Scientist: The surface in question is a patch of helices, strands and loops on lactoylglutathione lyase from Shouchella, with histidines and small polar residues among hydrophobic and charged ones. The binder is a 69-residue helical minibinder.

The target sequence is: MDHFQIDHIAIAVPSLNTSLPLFEQALQATASHEERLPHHHINAVFINGRGVGYELIEPHPSNVSLQRFLAKQNNRPAFHHIAFSVANIETAIGMLKEKHVRLTSELPLIGSFGRKVAFIHPSSTGGLLVELCEGKT

The starting binder is: MPDHLSDAAAFIVAAELVQHVKNGELTVDEAAAQAKRMFSPRERRDIRKALRDLYGGDPIAEALIERIR

Structure prediction before any mutation:
Amino acid sequence: MDHFQIDHIAIAVPSLNTSLPLFEQALQATASHEERLPHHHINAVFINGRGVGYELIEPHPSNVSLQRFLAKQNNRPAFHHIAFSVANIETAIGMLKEKHVRLTSELPLIGSFGRKVAFIHPSSTGGLLVELCEGKT
Amino acid sequence: MPDHLSDAAAFIVAAELVQHVKNGELTVDEAAAQAKRMFSPRERRDIRKALRDLYGGDPIAEALIERIR
Repeated sequence: MDHFQIDHIAIAVPSLNTSLPLFEQALQATASHEERLPHHHINAVFINGRGVGYELIEPHPSNVSLQRFLAKQNNRPAFHHIAFSVANIETAIGMLKEKHVRLTSELPLIGSFGRKVAFIHPSSTGGLLVELCEGKT
Repeated sequence: MPDHLSDAAAFIVAAELVQHVKNGELTVDEAAAQAKRMFSPRERRDIRKALRDLYGGDPIAEALIERIR
């Protein structure tokens, strides 16, 4: 069994009210989970299609960083990061460190929906932000 | 050339540091020390900017900004 399987694609959106119905219709899917992440100043909605999930993330007005990202994308939905599921996050972190893959934190984090997560430093992927998340969508 | 963090990556790192401190997993000093071990001075500049942009006024973030150089 491969260690890393694709879990979801995170898409930054300027407004969930506008974007969510469009994605639900285009993907023929219904939002399965909504989570407010006030500490990170975002709202997240998960759309569970067949196979790969889609996580739409909307900045709160106070999240200037994500708003700036969206402004550079002409205030349209834009790819933010890709996430891969792993069976055990600590094992995955240890393996990546042995292979000299840089991470953004020494400790796993609690991400959306209570899942343990870690992020690979973009220098190890040629510029892409990649998430590892423990468990299944 | 320069070892910069994109806006998306810097946002993630800033959120990670604040989360670890607020959850009691790291002290402010420990989180700052981690950032110094893991990131270049240029990357830390991007992280400090993200901390200000995302958490401006938050006492934990202000303490991190001061300690991460």

Colleague: Every structure and binding effect here is a computed estimate that only experiments could confirm. Each round makes an edit to the working design, meaning the best binder so far.

Scientist: Take I12→L, in the binder's first helix. Is it an upgrade over the start for binding?

Colleague: The start cannot be placed reliably on the target, so its isoleucine has no known partners. The edit is a predicted downgrade. The variant's placement is also uncertain, leaving no contacts to explain the result, and the start remains the working design.

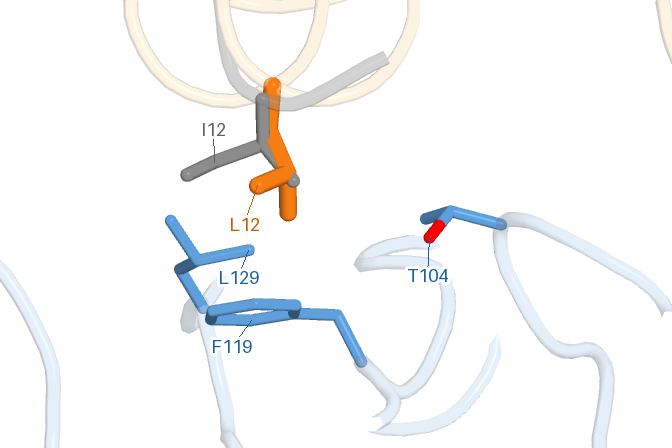
Binder edit I12→L near target T104, F119 and L129, with the old side chain gray, the new one orange and target residues blue. The close-ups each come from a single predicted structure, whose polar contacts are dashed; the text goes by what most predictions agree on, which may be fewer bonds.

Scientist: Briefly, what does V18→K do for binding? This valine is also in the first helix, its contacts unknown.

Colleague: No effect is predicted. The lysine finds no lasting partner on the target, which may be why its charge matters little. Valine stays.

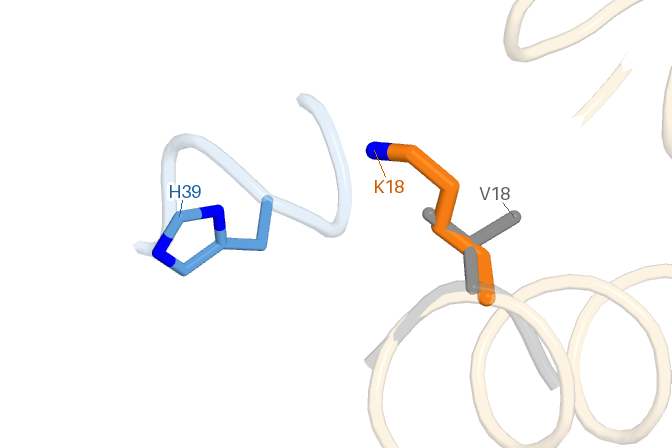
Binder edit V18→K, with target H39.

Scientist: Tell me whether L54→F leaves binding better or worse. It replaces a third-helix leucine whose contacts are likewise unresolved.

Colleague: Worse, by prediction, so it is dropped. There is still no trustworthy pose, and I can only infer that a larger hydrophobic group is unwelcome.

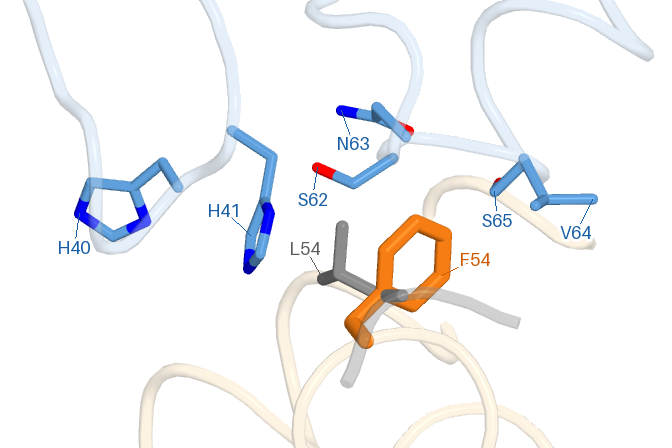
Binder edit L54→F, with target H40, H41 and S62 through S65.

Scientist: E43→S removes a negative charge from the third helix, again with no known partner. Is that an upgrade?

Colleague: No, it's a computed downgrade, and glutamate stays. Serine generally supports helices less well, but with neither version reliably placed, the cause is open.

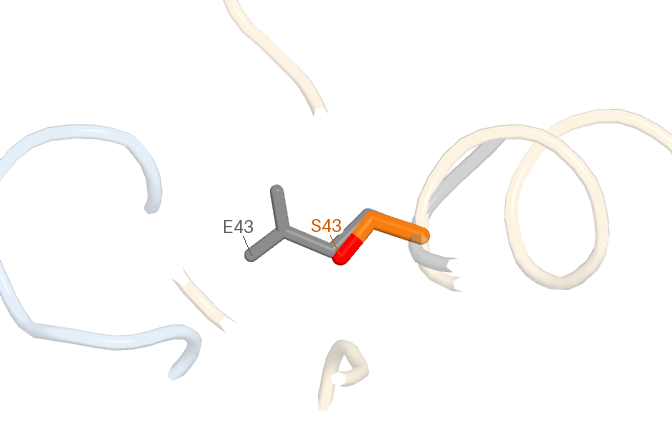
Binder edit E43→S, with the old binder laid onto the new pose and no target residue close enough to draw.

Scientist: What about L54→N? That swaps the third-helix leucine, its contacts unresolved, for a small amide.

Colleague: It greatly improves predicted binding. The asparagine hydrogen-bonds to the backbone of target V64 and S65 and to the S65 side chain, while its own backbone bonds to target H41. A short polar group probably satisfies backbone groups that a hydrocarbon cannot, helping to fix the binder in place. This becomes the working design.

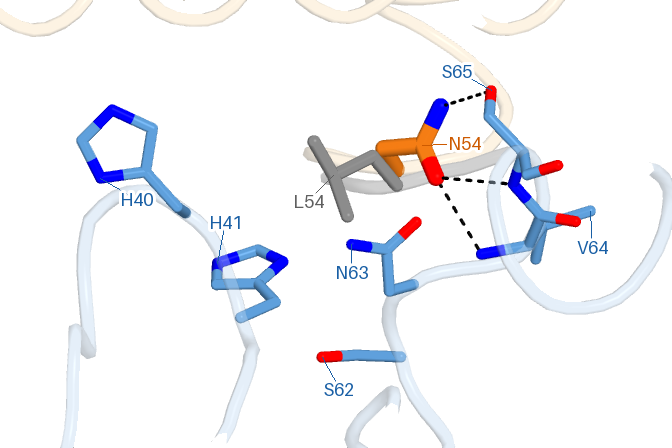
Binder edit L54→N, with target H40, H41 and S62 through S65.

Scientist: Does F39→N leave binding better or worse? This binder loop phenylalanine rests against target T104 and H121.

Colleague: Better, in the model. Asparagine replaces that packing with a hydrogen bond to target H121. Elsewhere, binder L5 shifts from target H121 to P122, and binder F11 and I12 meet target H41 and L129 respectively, while binder Q19 and E43 each lose a hydrogen bond. The gain could come from the polar partner for the histidine, the reseating, or both. The edit is carried forward.

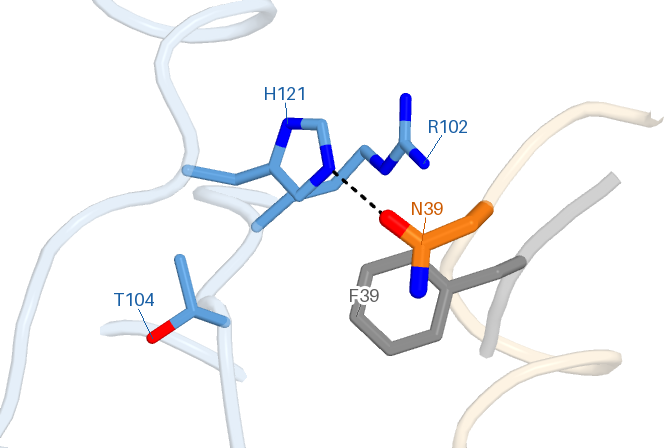
Binder edit F39→N, with target R102, T104 and H121.

Scientist: Binder H20, in the first helix, hydrogen-bonds to target S105 and the L107 backbone, and lies against target L107 and L109. Is H20→A an upgrade?

Colleague: No, it's a large predicted downgrade. Alanine only grazes target L109, and binder F11, E16 and Q19 lose packing too, although two hydrogen bonds appear elsewhere. The histidine ring seems to secure this target loop by bonding and packing at once, which a methyl group cannot do. Histidine stays.

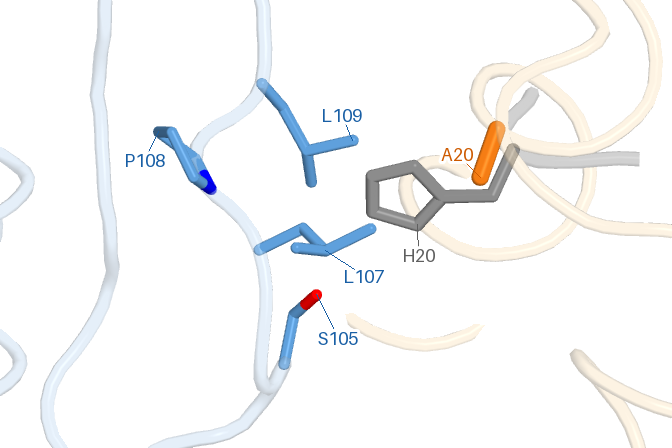
Binder edit H20→A, with target S105, L107, P108 and L109.

Scientist: Briefly, N54→D and binding? The third-helix asparagine currently bonds to target V64 and S65.

Colleague: No effect is expected. Aspartate keeps those hydrogen bonds and adds packing against target S65. Both side chains offer an acceptor oxygen at similar reach, which appears to matter more than charge. The working design keeps asparagine.

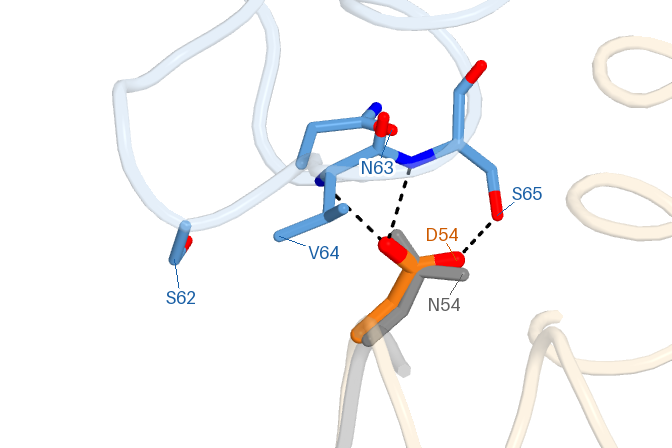
Binder edit N54→D, with target S62, N63, V64 and S65.

Scientist: Tell me whether N54→L, replacing that same asparagine bonded to target V64 and S65, is better or worse.

Colleague: Far worse, as computed. Leucine lies against target H41 and N63, and its backbone bonds to that histidine, but the side-chain hydrogen bonds vanish. Since the two residues are similar in size, this suggests that the site rewards polarity. Asparagine is retained.

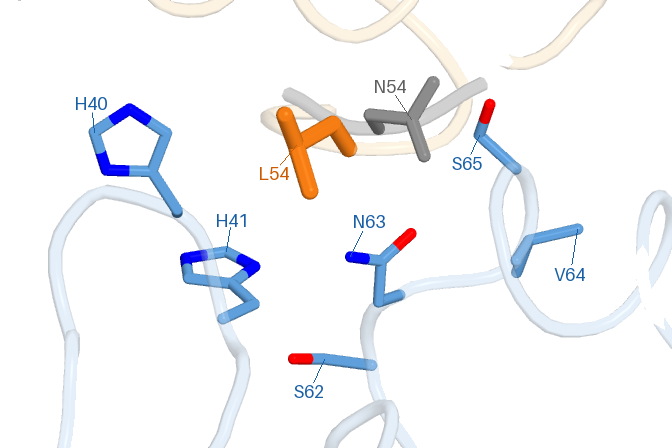
Binder edit N54→L, with target H40, H41 and S62 through S65.

Scientist: Binder E25, in a loop, just brushes target L107, P108 and L109. Is E25→F an upgrade?

Colleague: No, the prediction is a downgrade, so glutamate remains. Despite the hydrophobic neighbors, the ring only skims target L107. Binder H20 loses its bond to target S105, and binder F11 and I12 lose packing. Two new bonds to the target backbone apparently fail to offset that disturbance.

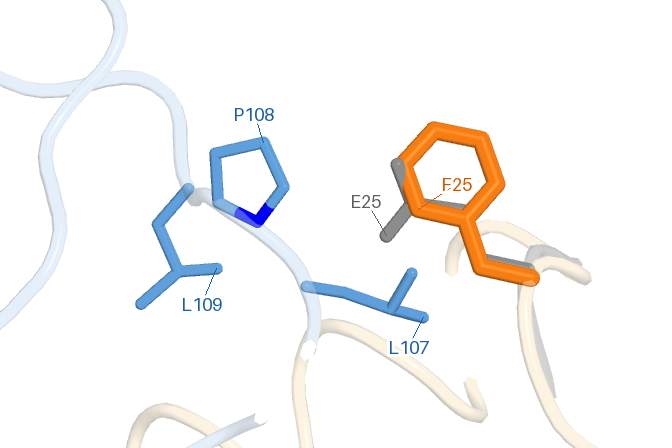
Binder edit E25→F, with target L107, P108 and L109.

Scientist: What does M1→H do for binding? The methionine at the binder's N-terminus has no stable target contact in this design.

Colleague: Nothing appreciable, in the model. Histidine finds no stable partner either, as might be expected of a mobile chain end. The edit is left out.

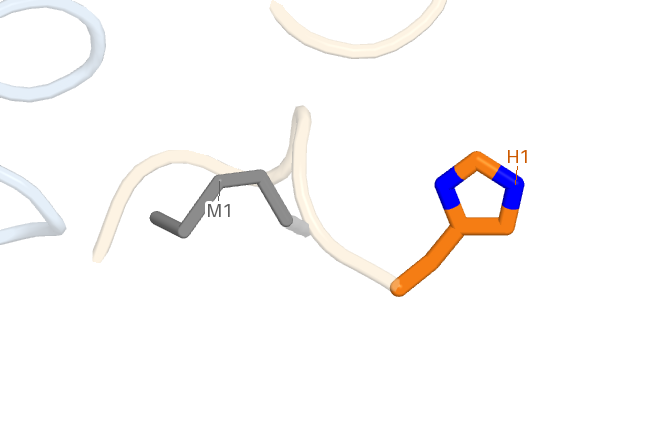
Binder edit M1→H, with the old binder overlaid on the new pose and no target residue near enough to show.

Scientist: Binder R37, in the second helix, forms a salt bridge with target E106. Is binding better or worse with R37→I?

Colleague: Neither; predicted binding looks about equal. Isoleucine makes no persistent contact, and binder Q34 also loses its bond to the target E106 backbone. Perhaps competition from water makes the salt bridge worth little. Arginine stays.

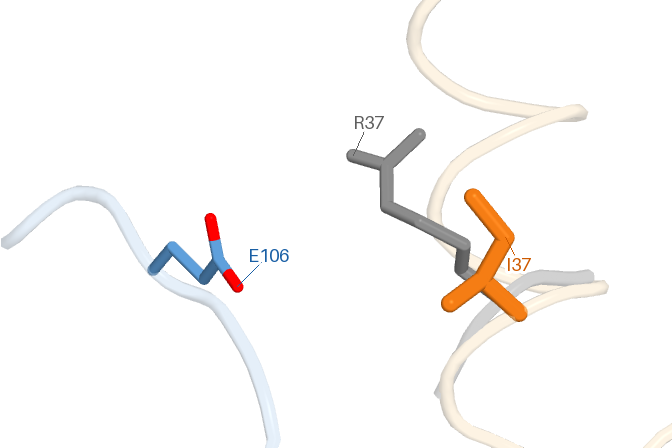
Binder edit R37→I, with target E106.

Scientist: Its neighbor in that helix, binder M38, lies along target L103, T104, S105 and E106. Is M38→L an upgrade?

Colleague: Yes, it's a predicted upgrade. Leucine touches only S105 and E106 of that target stretch, while binder Y55 gains a hydrogen bond to the backbone of target H39. Leucine is less flexible than methionine and may fit this loop at a lower cost in ordering, though the distant bond could also contribute. It joins the working design.

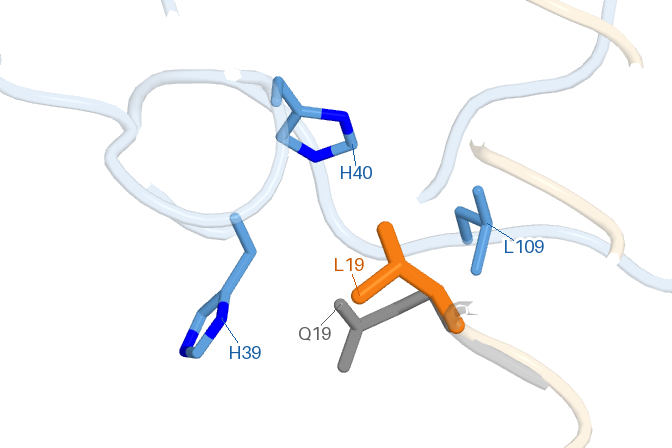
Binder edit Q19→L, with target H39, H40 and L109.

Scientist: Let me put the order straight: Q19→L comes just before that round, so it is compared with the design that still has methionine at binder position 38. The first-helix glutamine bonds to target H39 and lies against target H39 and L109. What does it do for binding?

Colleague: No effect is predicted. Leucine keeps both packing partners without the hydrogen bond, suggesting that the bond is dispensable. Glutamine stays, and M38→L then follows and is carried forward as described.

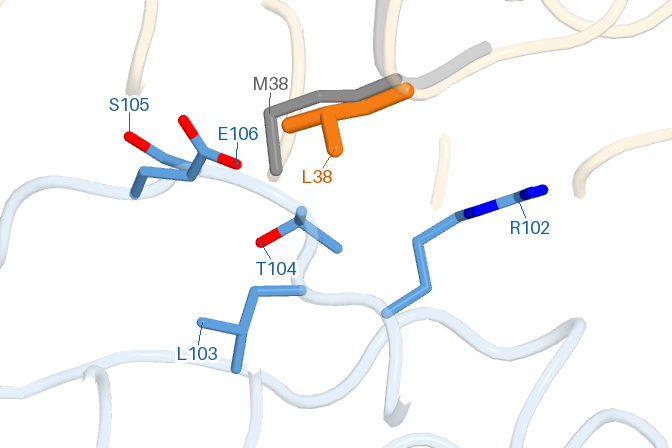
Binder edit M38→L, with target R102 through E106.

Scientist: Binder K49, in the third helix, holds its positive charge near target R68. Does K49→W leave binding better or worse?

Colleague: Neither; the computed binding is about equal. Tryptophan removes the like-charge pairing but settles on no target residue, and binder M1 loses a contact with target G126. Any repulsion is probably mild, and lysine stays.

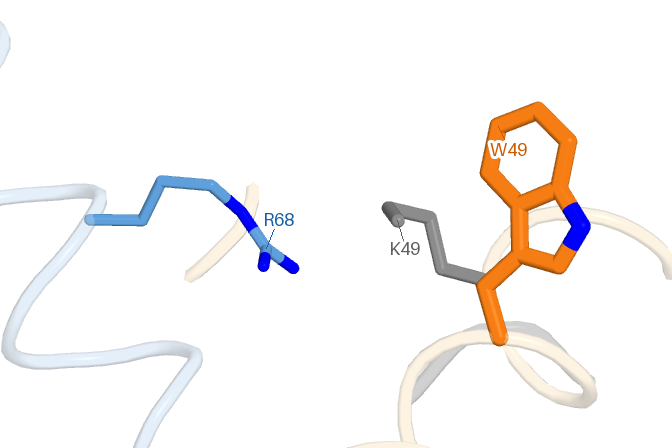
Binder edit K49→W, with target R68.

Scientist: Binder Q34, in the second helix, touches and hydrogen-bonds to target S105, and also bonds to the target E106 backbone. Is Q34→N an upgrade?

Colleague: No, it's a sideways move in the predictions. The shorter amide apparently cannot reach those partners, and binder L38 slips off target S105. These contacts seem to add little net strength. Glutamine is kept.

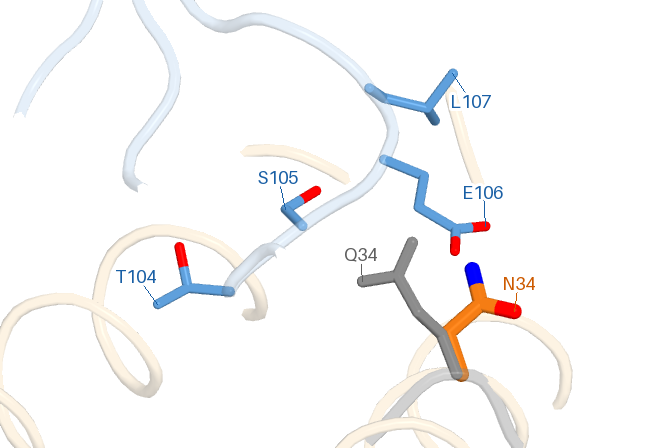
Binder edit Q34→N, with target T104 through L107.

Scientist: Briefly, M1→H on the current working design? The terminal methionine now rests against target S123 and G126.

Colleague: No effect on modelled binding. Histidine holds neither contact, and binder Y55 loses its bond to the target H39 backbone, so neither feature looks essential. Methionine remains.

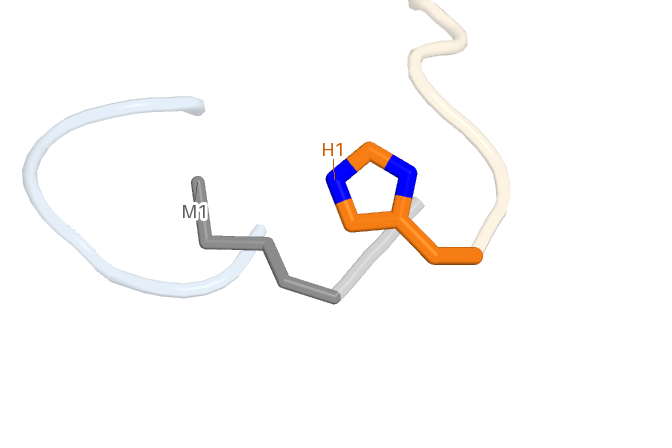
Binder edit M1→H, with the old binder superimposed on the new pose and no target residue within drawing range.

Scientist: Tell me whether L38→F is better or worse. The second-helix leucine sits against target S105 and E106.

Colleague: Worse, by prediction. Phenylalanine reaches target T104 as well, but binder E16 loses its packing against target S105, and binder M1 leaves target G126. The bulky ring may displace its neighbors. Leucine stays, having outranked two residues that each touch more of the loop.

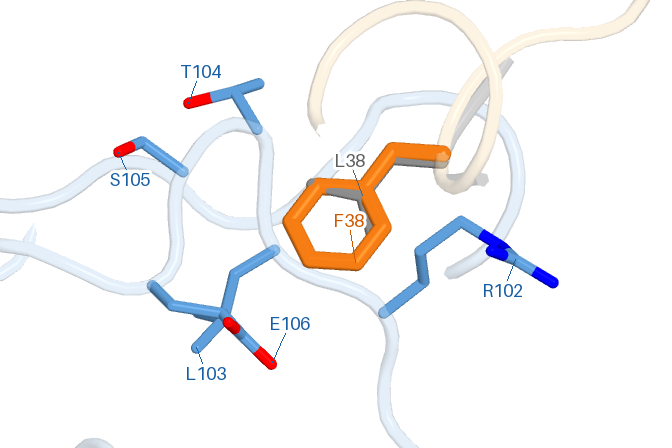
Binder edit L38→F, with target R102 through E106.

Scientist: Is H20→Y an upgrade? That first-helix histidine still bonds to target S105 and the L107 backbone, and lies against target L107 and L109.

Colleague: No, it's a computed downgrade. Tyrosine preserves those contacts and adds packing against target S105, yet binder A8, F11 and E16 lose their packing against target F69, H41 and S105 respectively. The longer side chain probably keeps its local partners by shifting the helix. Histidine is retained.

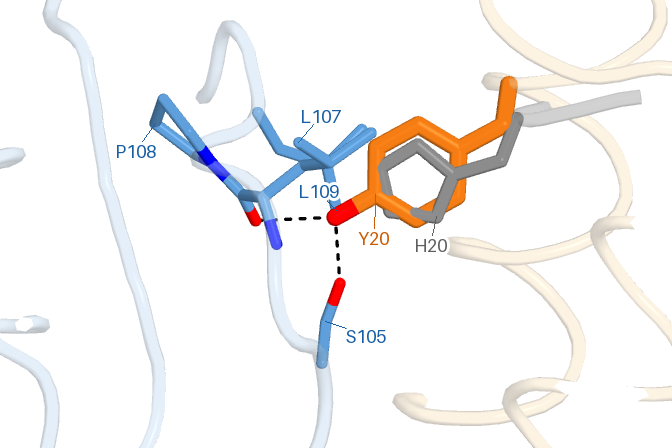
Binder edit H20→Y, with target S105, L107, P108 and L109.

Scientist: Which design ranks best overall?

Colleague: The one carrying M38→L/F39→N/L54→N. It is predicted to bind far better than the start, with a confidently modelled interface.

Its sequence is: MPDHLSDAAAFIVAAELVQHVKNGELTVDEAAAQAKRLNSPRERRDIRKALRDNYGGDPIAEALIERIR

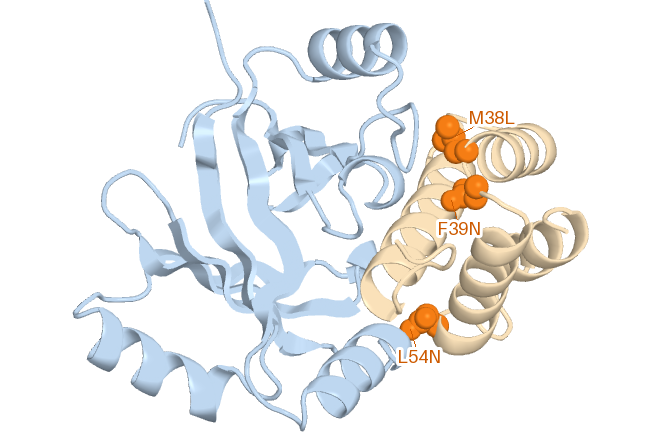
The whole final complex, with the target pale blue, the binder pale orange and the side chains of M38→L/F39→N/L54→N as orange spheres.

Scientist: So what does this target want from a binder?

Colleague: The predictions put most weight on binder positions 54 and 20. At 54 they favor a short hydrogen-bond acceptor, asparagine or aspartate, facing target V64 and S65. At 20 they favor histidine, which both bonds and packs along the target loop from S105 to L109. They also prefer leucine at binder 38, against target S105 and E106, and asparagine over phenylalanine at binder 39, beside target H121.

The first helix supplies much of the remaining modelled interface. Binder D7 pairs with target R68 and K72, binder F11 lies against target H40 and H41, and binder E16 bonds to target T104, though no edit tests these three. Binder I12 meets target F119 in the final pose. Binder positions 1, 18, 19, 34, 37 and 49 tolerate the replacements tried.

The predictions disfavor hydrophobic residues at binder 54, alanine or tyrosine at 20, and phenylalanine at 25 or 38, as well as leucine at 12 and serine at 43 in the starting design. Overall, they favor side chains that suit their own site and leave the rest of the interface seated, even when an alternative touches more of the target.